Client: How does a binder cover a greasy patch that also has exposed backbone groups, with acids on one rim and an arginine on the other? My target is an anti-sigma factor antagonist from an unclassified Rhodococcus.

Its sequence: MSKTASTEPMLQVGIEHRTDGIAVLSVCGEIDITTAPVLVPYLRKVTIDNGDLVLDLTRVPFLGCTGMALFDSAASRVRRRNATLTTAAQPQVRHILHRTGLDTTLGCCDTVDDALAAARRIPN

My starting 64-residue minibinder: MKELEEFEKAILESSGSLKGLATLVYEFYEEVLKESGEDAEKWLERLKKLERRVYRIILNNPKN

Predicted structure:
């Protein structure tokens, strides 16, 4: 492998607006200082909505401090609208979120299905 | 420019030691944006390493 100049996106981001009113923001790839800015317009879009938000980070193997700060801010915006934010993430990401105290802030769960169920059970 | 201001605002709105650490990384990123060519690439590499070191510090400091 002589060269690795990639043309593929370093971070893939998608939004699903569900019929039950929950928005799901899905991220694939590592979230570090070089990729975290990509999230800004997507997070703005979903935090302006009046519905609940699920962060699908199950395909995120690394979440750095700038990404954590970004999600902490997003959680505050969602809560100011009396909406719920829950998050599904891999064990190592849930561990770093626990160390920073963000696991409760982001409503961490093992799977997207669990995060969706948790968002529906929490009254606004 | 507008997206970067929003990114910085989000970091500043975060809390605790996370805000301080993320602000440090962002300030270096802002300096990288002033550079071009090989110097920009070197700074970007250093920033990625810095954020990885911050990650290890958080993991190794159970009391916060």
């Amino acid at each position: 492998m002589s060269k690795t100049a990639s043309t593929e996106p370093m971070l893939q981001v998608g939004i699903e607006h569900r019929t039950d009113g929950i928005a799901v923001l899905s991220v694939c790839g590592e979230i570090d200082i070089t990729t975290a800015p990509v999230l800004v317009p997507y997070l703005r879009k979903v935090t302006i909505d009046n519905g609940d938000l699920v962060l699908d980070l199950t395909r995120v193997p690394f979440l750095g401090c700038t990404g954590m700060a970004l999600f902490d801010s997003a959680a505050s915006r969602v809560r100011r609208r009396n909406a719920t934010l829950t998050t599904a993430a891999q064990p190592q990401v849930r561990h770093i979120l626990h160390r920073t105290g963000l696991d409760t802030t982001l409503g961490c769960c093992d799977t997207v299905d669990d995060a969706l169920a948790a968002a529906r059970r929490i009254p606004n | 420019m507008k997206e970067l201001e929003e990114f910085e605002k989000a970091i500043l709105e975060s809390s605790g030691s996370l805000k301080g650490l993320a602000t440090l990384v962002y300030e270096f990123y802002e300096e990288v944006l002033k550079e071009s060519g090989e110097d920009a690439e070197k700074w970007l590499e250093r920033l990625k390493k810095l954020e990885r070191r911050v990650y290890r510090i958080i993991l190794n400091n159970p009391k916060n």

Consultant: It has to bury the nonpolar surface while giving polar groups partners to replace the water they lose. Every structure and outcome here is computed, and none has been tested experimentally. Each trial edits the binder and is compared with the baseline, the best design so far.

Client: The first trial is E13K with E51D. Binder E13 bonds to target S73 and R77, while E51 hydrogen-bonds to the backbone of target I33, C65 and T66. Does the pair improve binding?

Consultant: No, predicted binding is worse, so the baseline stands. The binder cannot be placed reliably. Aspartate may be too short for those backbone bonds, or lysine may repel target R77.

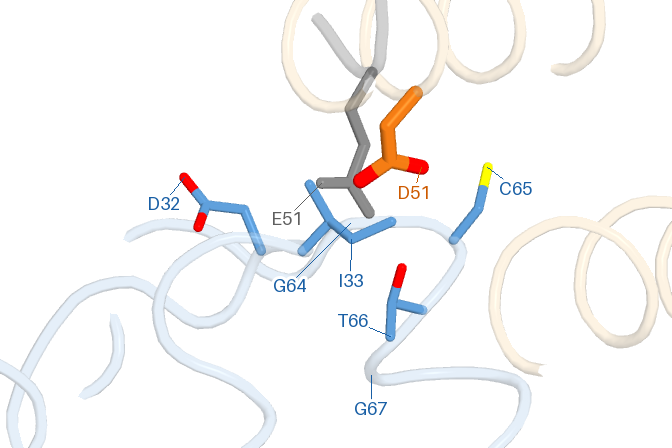
E51D near target I33, C65 and T66, with the old side chain gray, the new one orange and target residues blue. Dashes in these pictures mark polar contacts in a single prediction; a bond that most other predictions lack is treated as absent in the text.

Client: Binder P62, in the tail, rests against target R99. If I skip P62D, do I miss a better binder?

Consultant: No, it should bind about the same, and proline stays. The aspartate only grazes target R99, so opposite charges nearby do not guarantee a salt bridge.

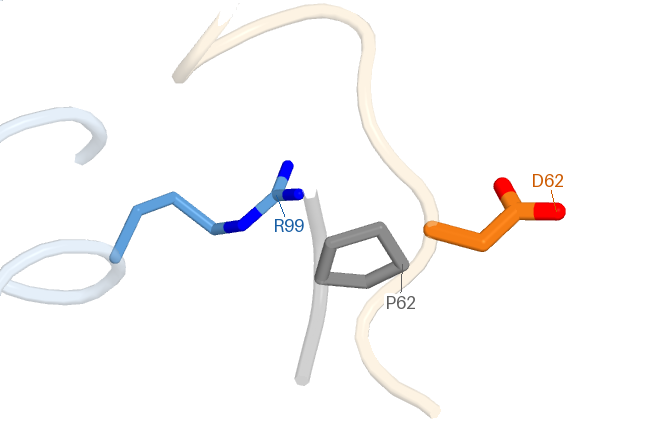
P62D beside target R99.

Client: In binder helix 3, L47 touches target I33, and I58 touches target I96 and T100. Tell me whether L47F with I58R is better or worse.

Consultant: Far worse, by prediction, and neither is kept. No dependable pose emerges. Arginine may put a charge on a nonpolar patch, though the bulkier phenylalanine could also be responsible.

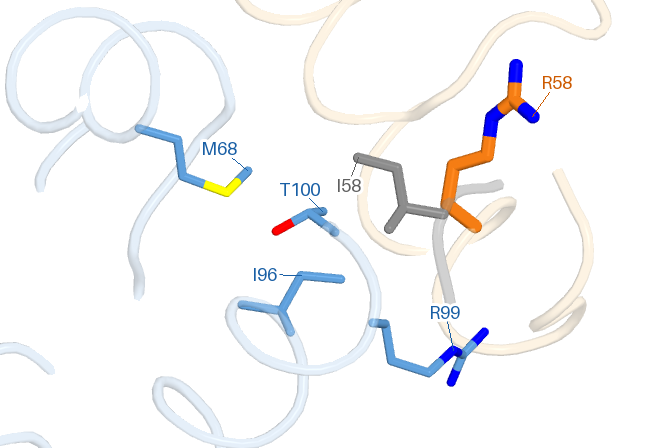
I58R with target M68, I96, R99 and T100.

Client: In helix 1, binder I11 skims target T66 and A69, and E13 pairs with target R77. Does I11E with E13D weaken the interaction?

Consultant: No, the modelled interaction is essentially unaffected, and the baseline stays. Neither new residue holds a contact, and the binder shifts, bringing its Y26 onto target T66 and A69. That suggests the E13 salt bridge is dispensable.

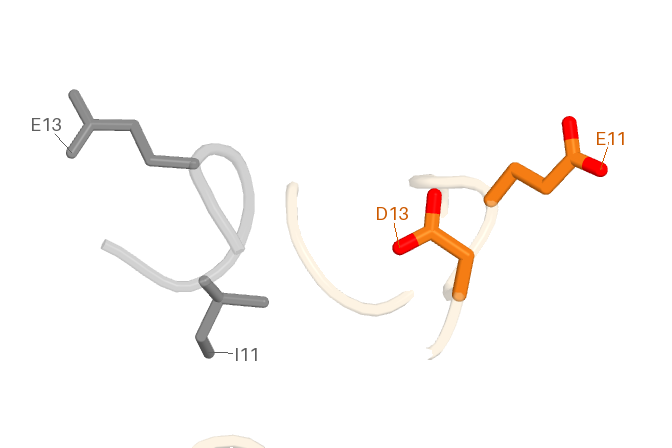
E13D and I11E, with the old binder laid onto the new pose.

Client: Binder Y29 in helix 2 lies on target I33 and P37, and Y55 in helix 3 on target F62 and I96. Would you expect Y29R with Y55N to help?

Consultant: Yes, it is predicted to help, and both enter the baseline. R29 still touches target I33 and now hydrogen-bonds to its backbone. N55 keeps both of the tyrosine's neighbours and adds a bond to the backbone of target L63. Satisfying backbone groups while preserving packing probably explains the gain, but I cannot divide the credit.

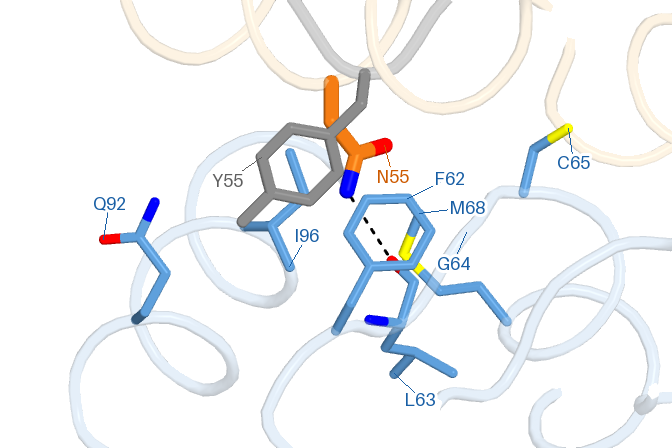
Y55N with target F62, L63 and I96.

Client: Binder A22 touches target T66, Y26 touches target I33 and T66, and E51 holds its backbone bonds. Do A22M, Y26L and E51Y together improve binding?

Consultant: No, computed binding is far worse, so all are discarded. There is no trustworthy pose to inspect. Target C65 and T66 begin a helix, where free backbone NH groups welcome a carboxylate, and tyrosine probably cannot substitute. Methionine may also crowd the space alanine occupies.

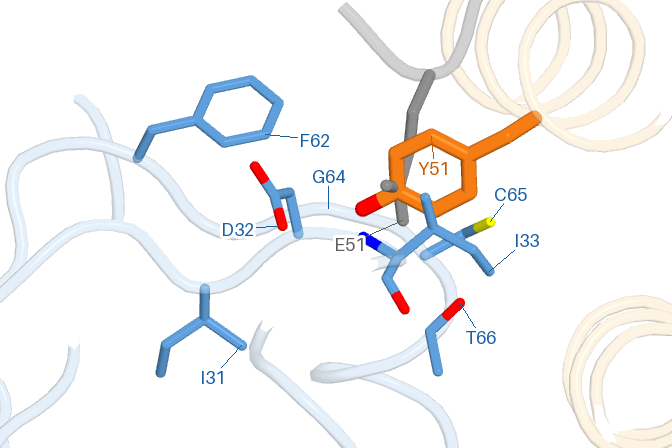
E51Y with target D32, I33, C65 and T66.

Client: Binder N55 bonds to the target's L63 backbone. Would leaving out N55K cost me a better binder?

Consultant: No, leave it out; predicted binding falls sharply. Lysine still lies against target F62 and I96 but loses the hydrogen bond, and binder Y26 loses its packing too. As a lone edit, it suggests this spot prefers a short, neutral amide to a long, charged chain.

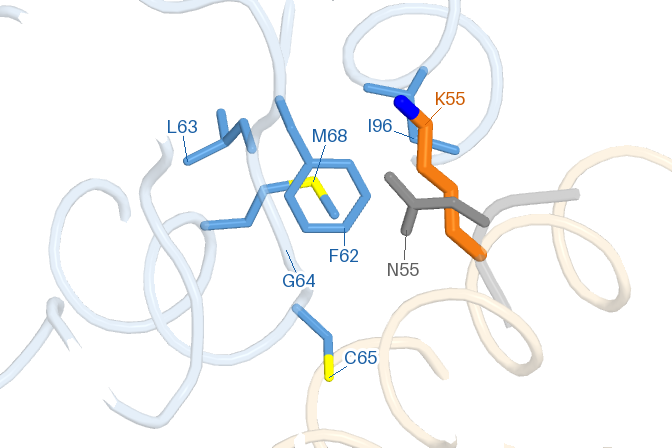
N55K with target F62, L63 and I96.

Client: Binder K48, in helix 3, leans on target D32 and T34. Is K48R better or worse than the baseline?

Consultant: Better in the predictions, and it is carried forward. Arginine keeps the contact with target T34 and forms salt bridges with target E30 and D32. The charge is unchanged, so the likely advantage is geometry: the broad guanidinium group can reach both acids on this loop.

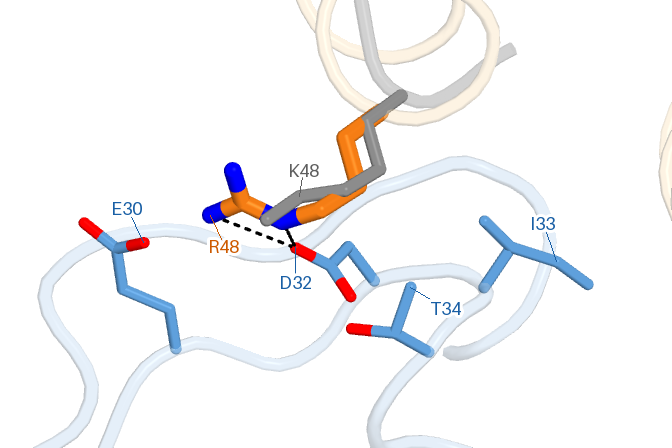
K48R with target E30, D32 and T34.

Client: Binder K63, in the tail, just brushes target R99. Does K63E weaken the interaction?

Consultant: No, the computed interaction hardly changes, and lysine stays. The glutamate finds no lasting partner, perhaps because the chain end is mobile.

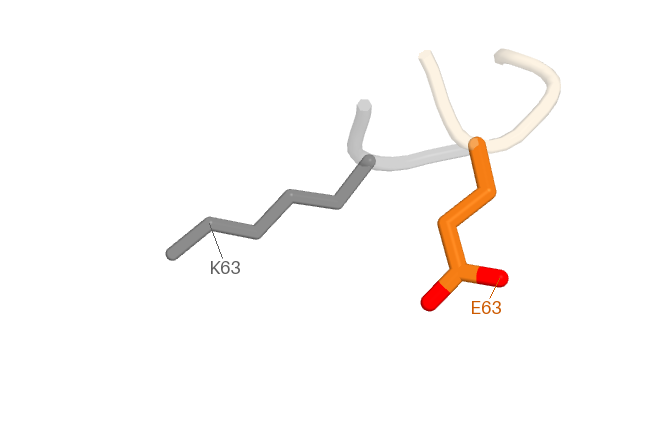
K63E, with no target residue close enough to draw.

Client: In helix 2, binder L18 meets target C65, M68 and L102, and V25 meets target I33 and T66. Should L18V with V25L help engagement?

Consultant: Yes, it is expected to help, and both join the baseline. Though smaller, V18 keeps those neighbours and adds target A69 and T100, while L25 touches only target T66. Binder A22 gains target C65, and Y26 bonds to the target's T66 backbone. Redistributing bulk seems to let the helix settle more closely, though neither edit is isolated.

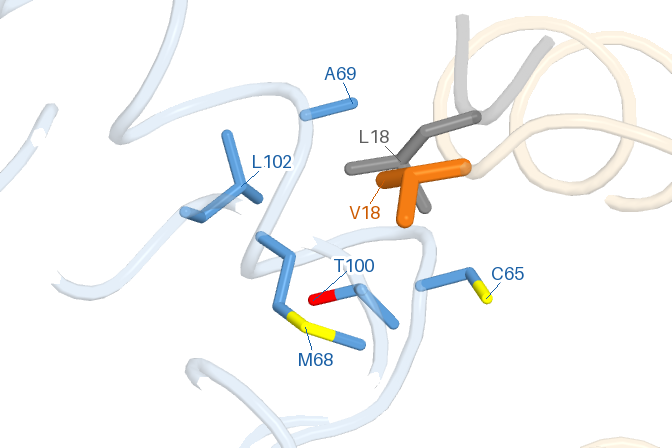
L18V with target C65, M68, A69, T100 and L102.

Client: Binder L47 touches target I33, R52 bridges target E30 and D32, and I58 covers target I96 and T100. Do L47F, R52A and I58R make it bind better?

Consultant: No, modelled binding is far worse, and the baseline holds. A52 touches target F62 but forms no salt bridges, while F47 and R58 make only glancing contact. L47F with I58R also fares badly with R52 intact, so the lost bridges are probably not the whole explanation.

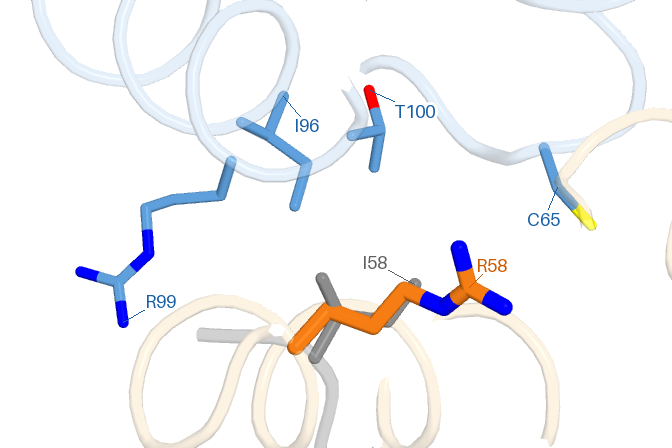
I58R with target C65, I96, R99 and T100.

Client: Binder E6 in helix 1 and K63 in the tail now have no stable contacts. Do I miss an improvement by dropping E6D with K63E?

Consultant: No, predicted binding is about the same, so neither is adopted. D6 stays unengaged and E63 merely skims target R99. Binder L59 gains contact with that arginine, to no evident benefit.

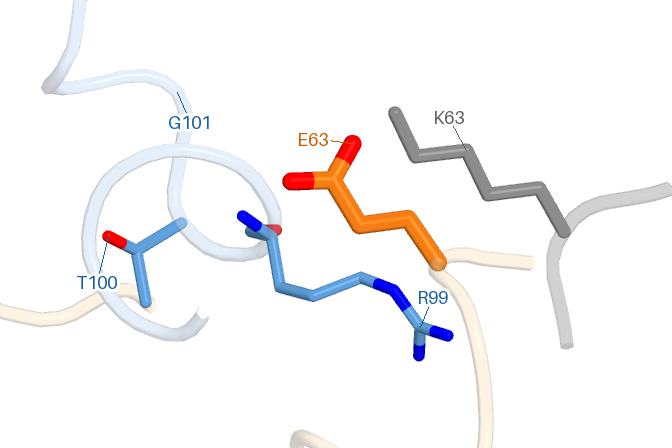
K63E near target R99, T100 and G101, with the old binder laid onto the new pose.

Client: Binder E3 near the N-terminus and A10 in helix 1 hold no contacts, while L21 in helix 2 touches target C65. Do E3P, A10K and L21V leave binding better or worse?

Consultant: Better, as modelled, and all three are kept. P3 and K10 remain unengaged, and V21 still touches target C65. Elsewhere, binder L25 picks up target I33, and R29 picks up target P37. The smaller valine may help seat helix 2, but the edited residues' own contacts do not explain the gain.

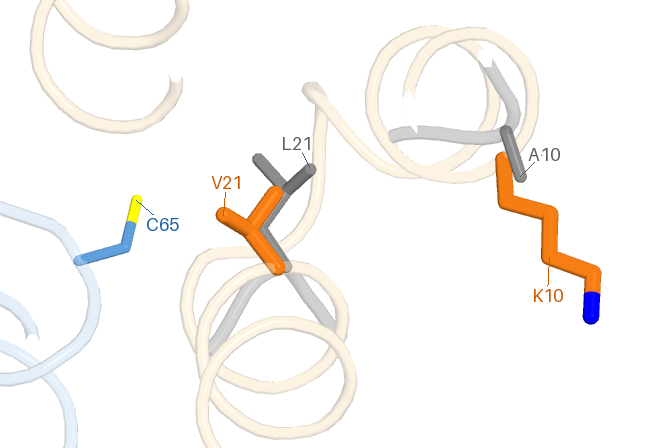
L21V and A10K, with target C65.

Client: Binder Y26 covers target I33 and T66 and bonds to the T66 backbone. In the tail, binder N61 makes a backbone hydrogen bond with target R99. Does Y26E with N61D weaken things?

Consultant: No, the predicted interaction is essentially unaffected, and the baseline remains. Both acids scarcely reach their partners, and both hydrogen bonds disappear. Those bonds may be worth little more than the bonds to water that replace them.

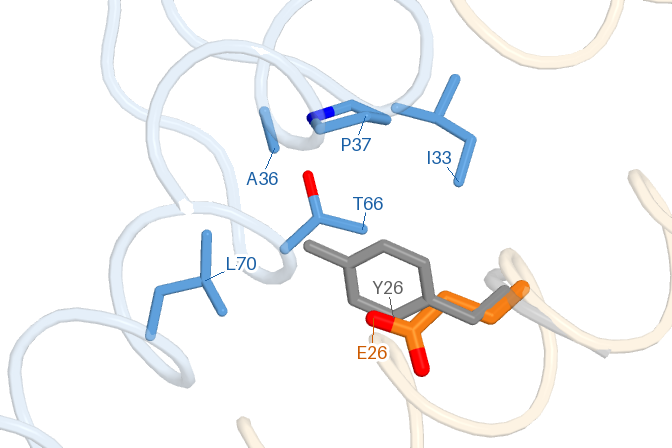
Y26E with target I33, P37 and T66.

Client: Binder L25 sits on target I33 and T66, while E51 and N55 both bond to the target's backbone. Would you expect L25E, E51L and N55R to help?

Consultant: No, they are predicted to hinder engagement severely, and none is kept. No reliable pose results. Leucine cannot make the glutamate's side-chain bonds, and the other edits may bury charges against nonpolar surface. Any of these could contribute.

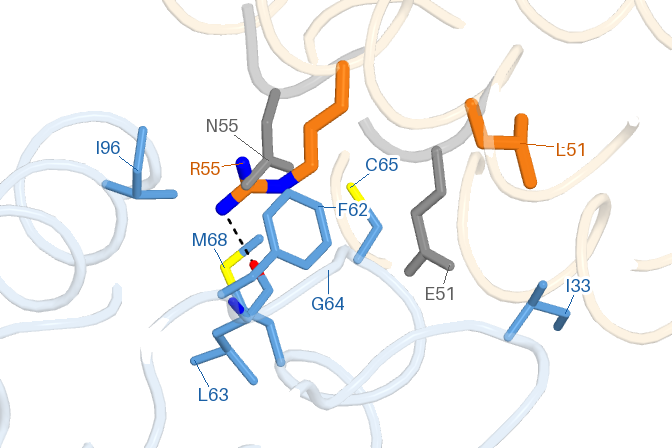
N55R and E51L with target I33, F62, L63 and C65.

Client: Binder E5 in helix 1 and K42 in helix 3 lack steady partners, and Y26 lies on target I33 and T66. Do E5A, Y26E and K42E improve binding?

Consultant: No, computed binding stays about level, so the baseline is unchanged. A5 and E42 remain unengaged, and E26 again only grazes the target. Binder R29 and L47 gain contacts with target I33, which may compensate. Both trials with Y26E suggest the ring is not essential.

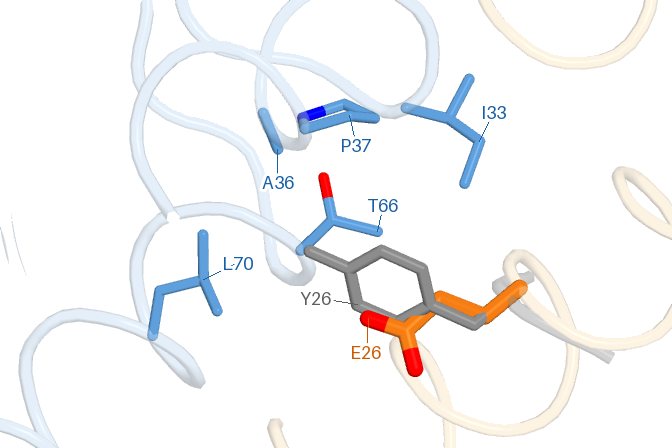
Y26E with target I33, A36, T66 and L70.

Client: Binder E51 makes its backbone bonds close to the like-charged target D32, and I58 rests on target I96 and T100. If I pass over E51K with I58Y, do I lose a better binder?

Consultant: No, pass over it; predicted binding declines steeply, with no credible pose. Lysine might seem a match for target D32, but it cannot accept hydrogen bonds from backbone NH groups, which probably matters more. The tyrosine may also be too large for its patch.

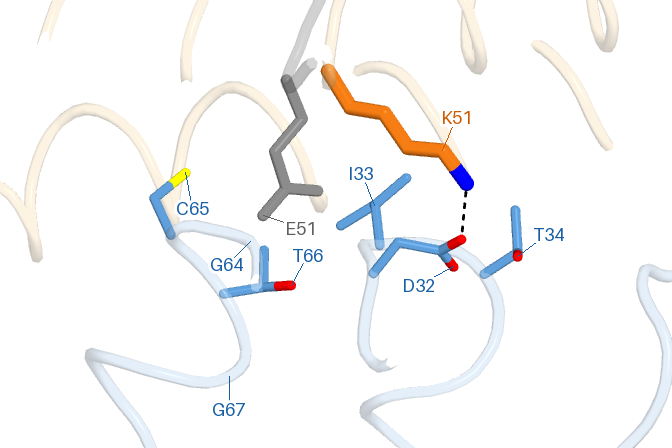
E51K with target D32, I33, C65 and T66.

Client: Binder K63 has no settled contact in this baseline. Is K63E alone better or worse here?

Consultant: Neither; modelled binding looks about equal, and lysine stays. This time the glutamate does form a salt bridge with target R99. An exposed pair on a flexible tail may barely repay the cost of shedding water and holding still.

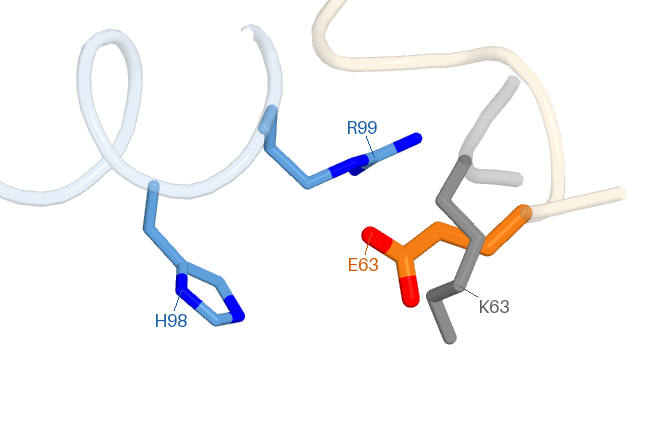
K63E with target H98 and R99.

Client: Binder A22 nestles against target C65 and T66, whose backbone E51 bonds to, along with that of target I33. Does A22D with E51D weaken the interaction?

Consultant: Yes, it greatly weakens the predicted interaction, and neither is kept. D22 hydrogen-bonds to target T66 but leaves C65. D51 keeps the bond to target I33, loses those to C65 and T66, and remains near target D32. The shorter acid seems to retain the repulsion without spanning the site, although burying D22 may cost something too.

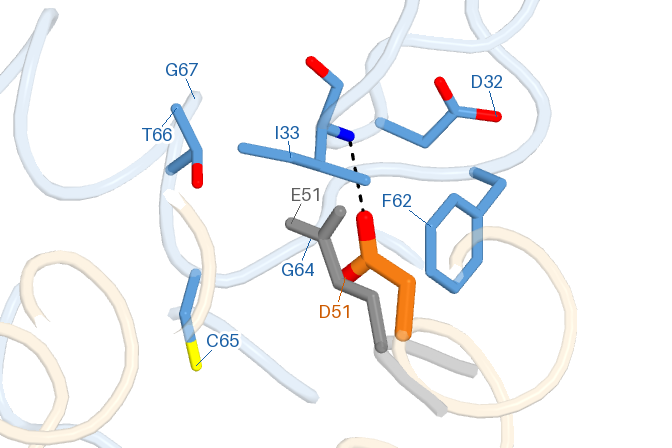
E51D with target D32, I33, F62, C65 and T66.

Client: Which design comes out best overall?

Consultant: The one carrying E3P, A10K, L18V, L21V, V25L, Y29R, K48R and Y55N. It is predicted to bind far better than the start, with a confidently modelled interface.

Its sequence: MKPLEEFEKKILESSGSVKGVATLLYEFREEVLKESGEDAEKWLERLRKLERRVNRIILNNPKN

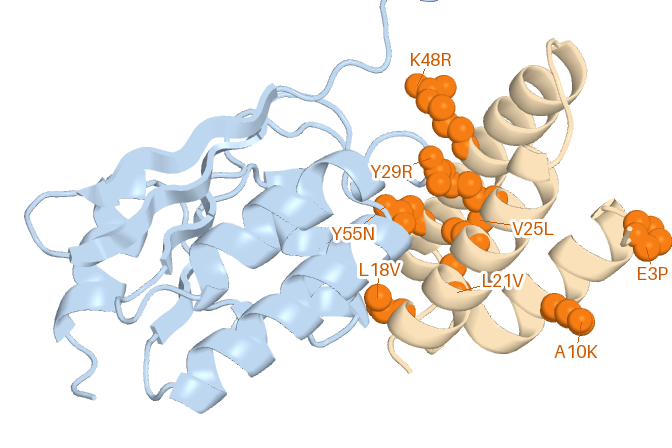
The whole final complex, with the target pale blue, the binder pale orange and side chains that differ from the start as orange spheres.

Client: So what does this target want from a binder?

Consultant: The predictions favor an interface carried by binder helices 2 and 3. On helix 3, they favor glutamate at 51, reaching the backbone of target I33, C65 and T66. Every replacement there fares worse, though always alongside other edits. They also favor asparagine at 55 for the target's L63 backbone, and arginines at 48 and 52 facing target E30 and D32. Single edits support the choices at 48 and 55. Aliphatic residues at binder 58 and 59 cover the patch around target I96.

On helix 2, they favor compact nonpolar side chains, V18, V21 and A22, around target C65. Binder L25 and R29 lie over target I33, while Y26 appears replaceable.

They argue against shortening, removing or reversing the acid at binder 51, and against long positive side chains at 55. Bulky or charged residues at 22 and 58 also look risky, on the evidence of combined edits. Acids added to the tail near target R99 bring no predicted gain, even when a salt bridge forms.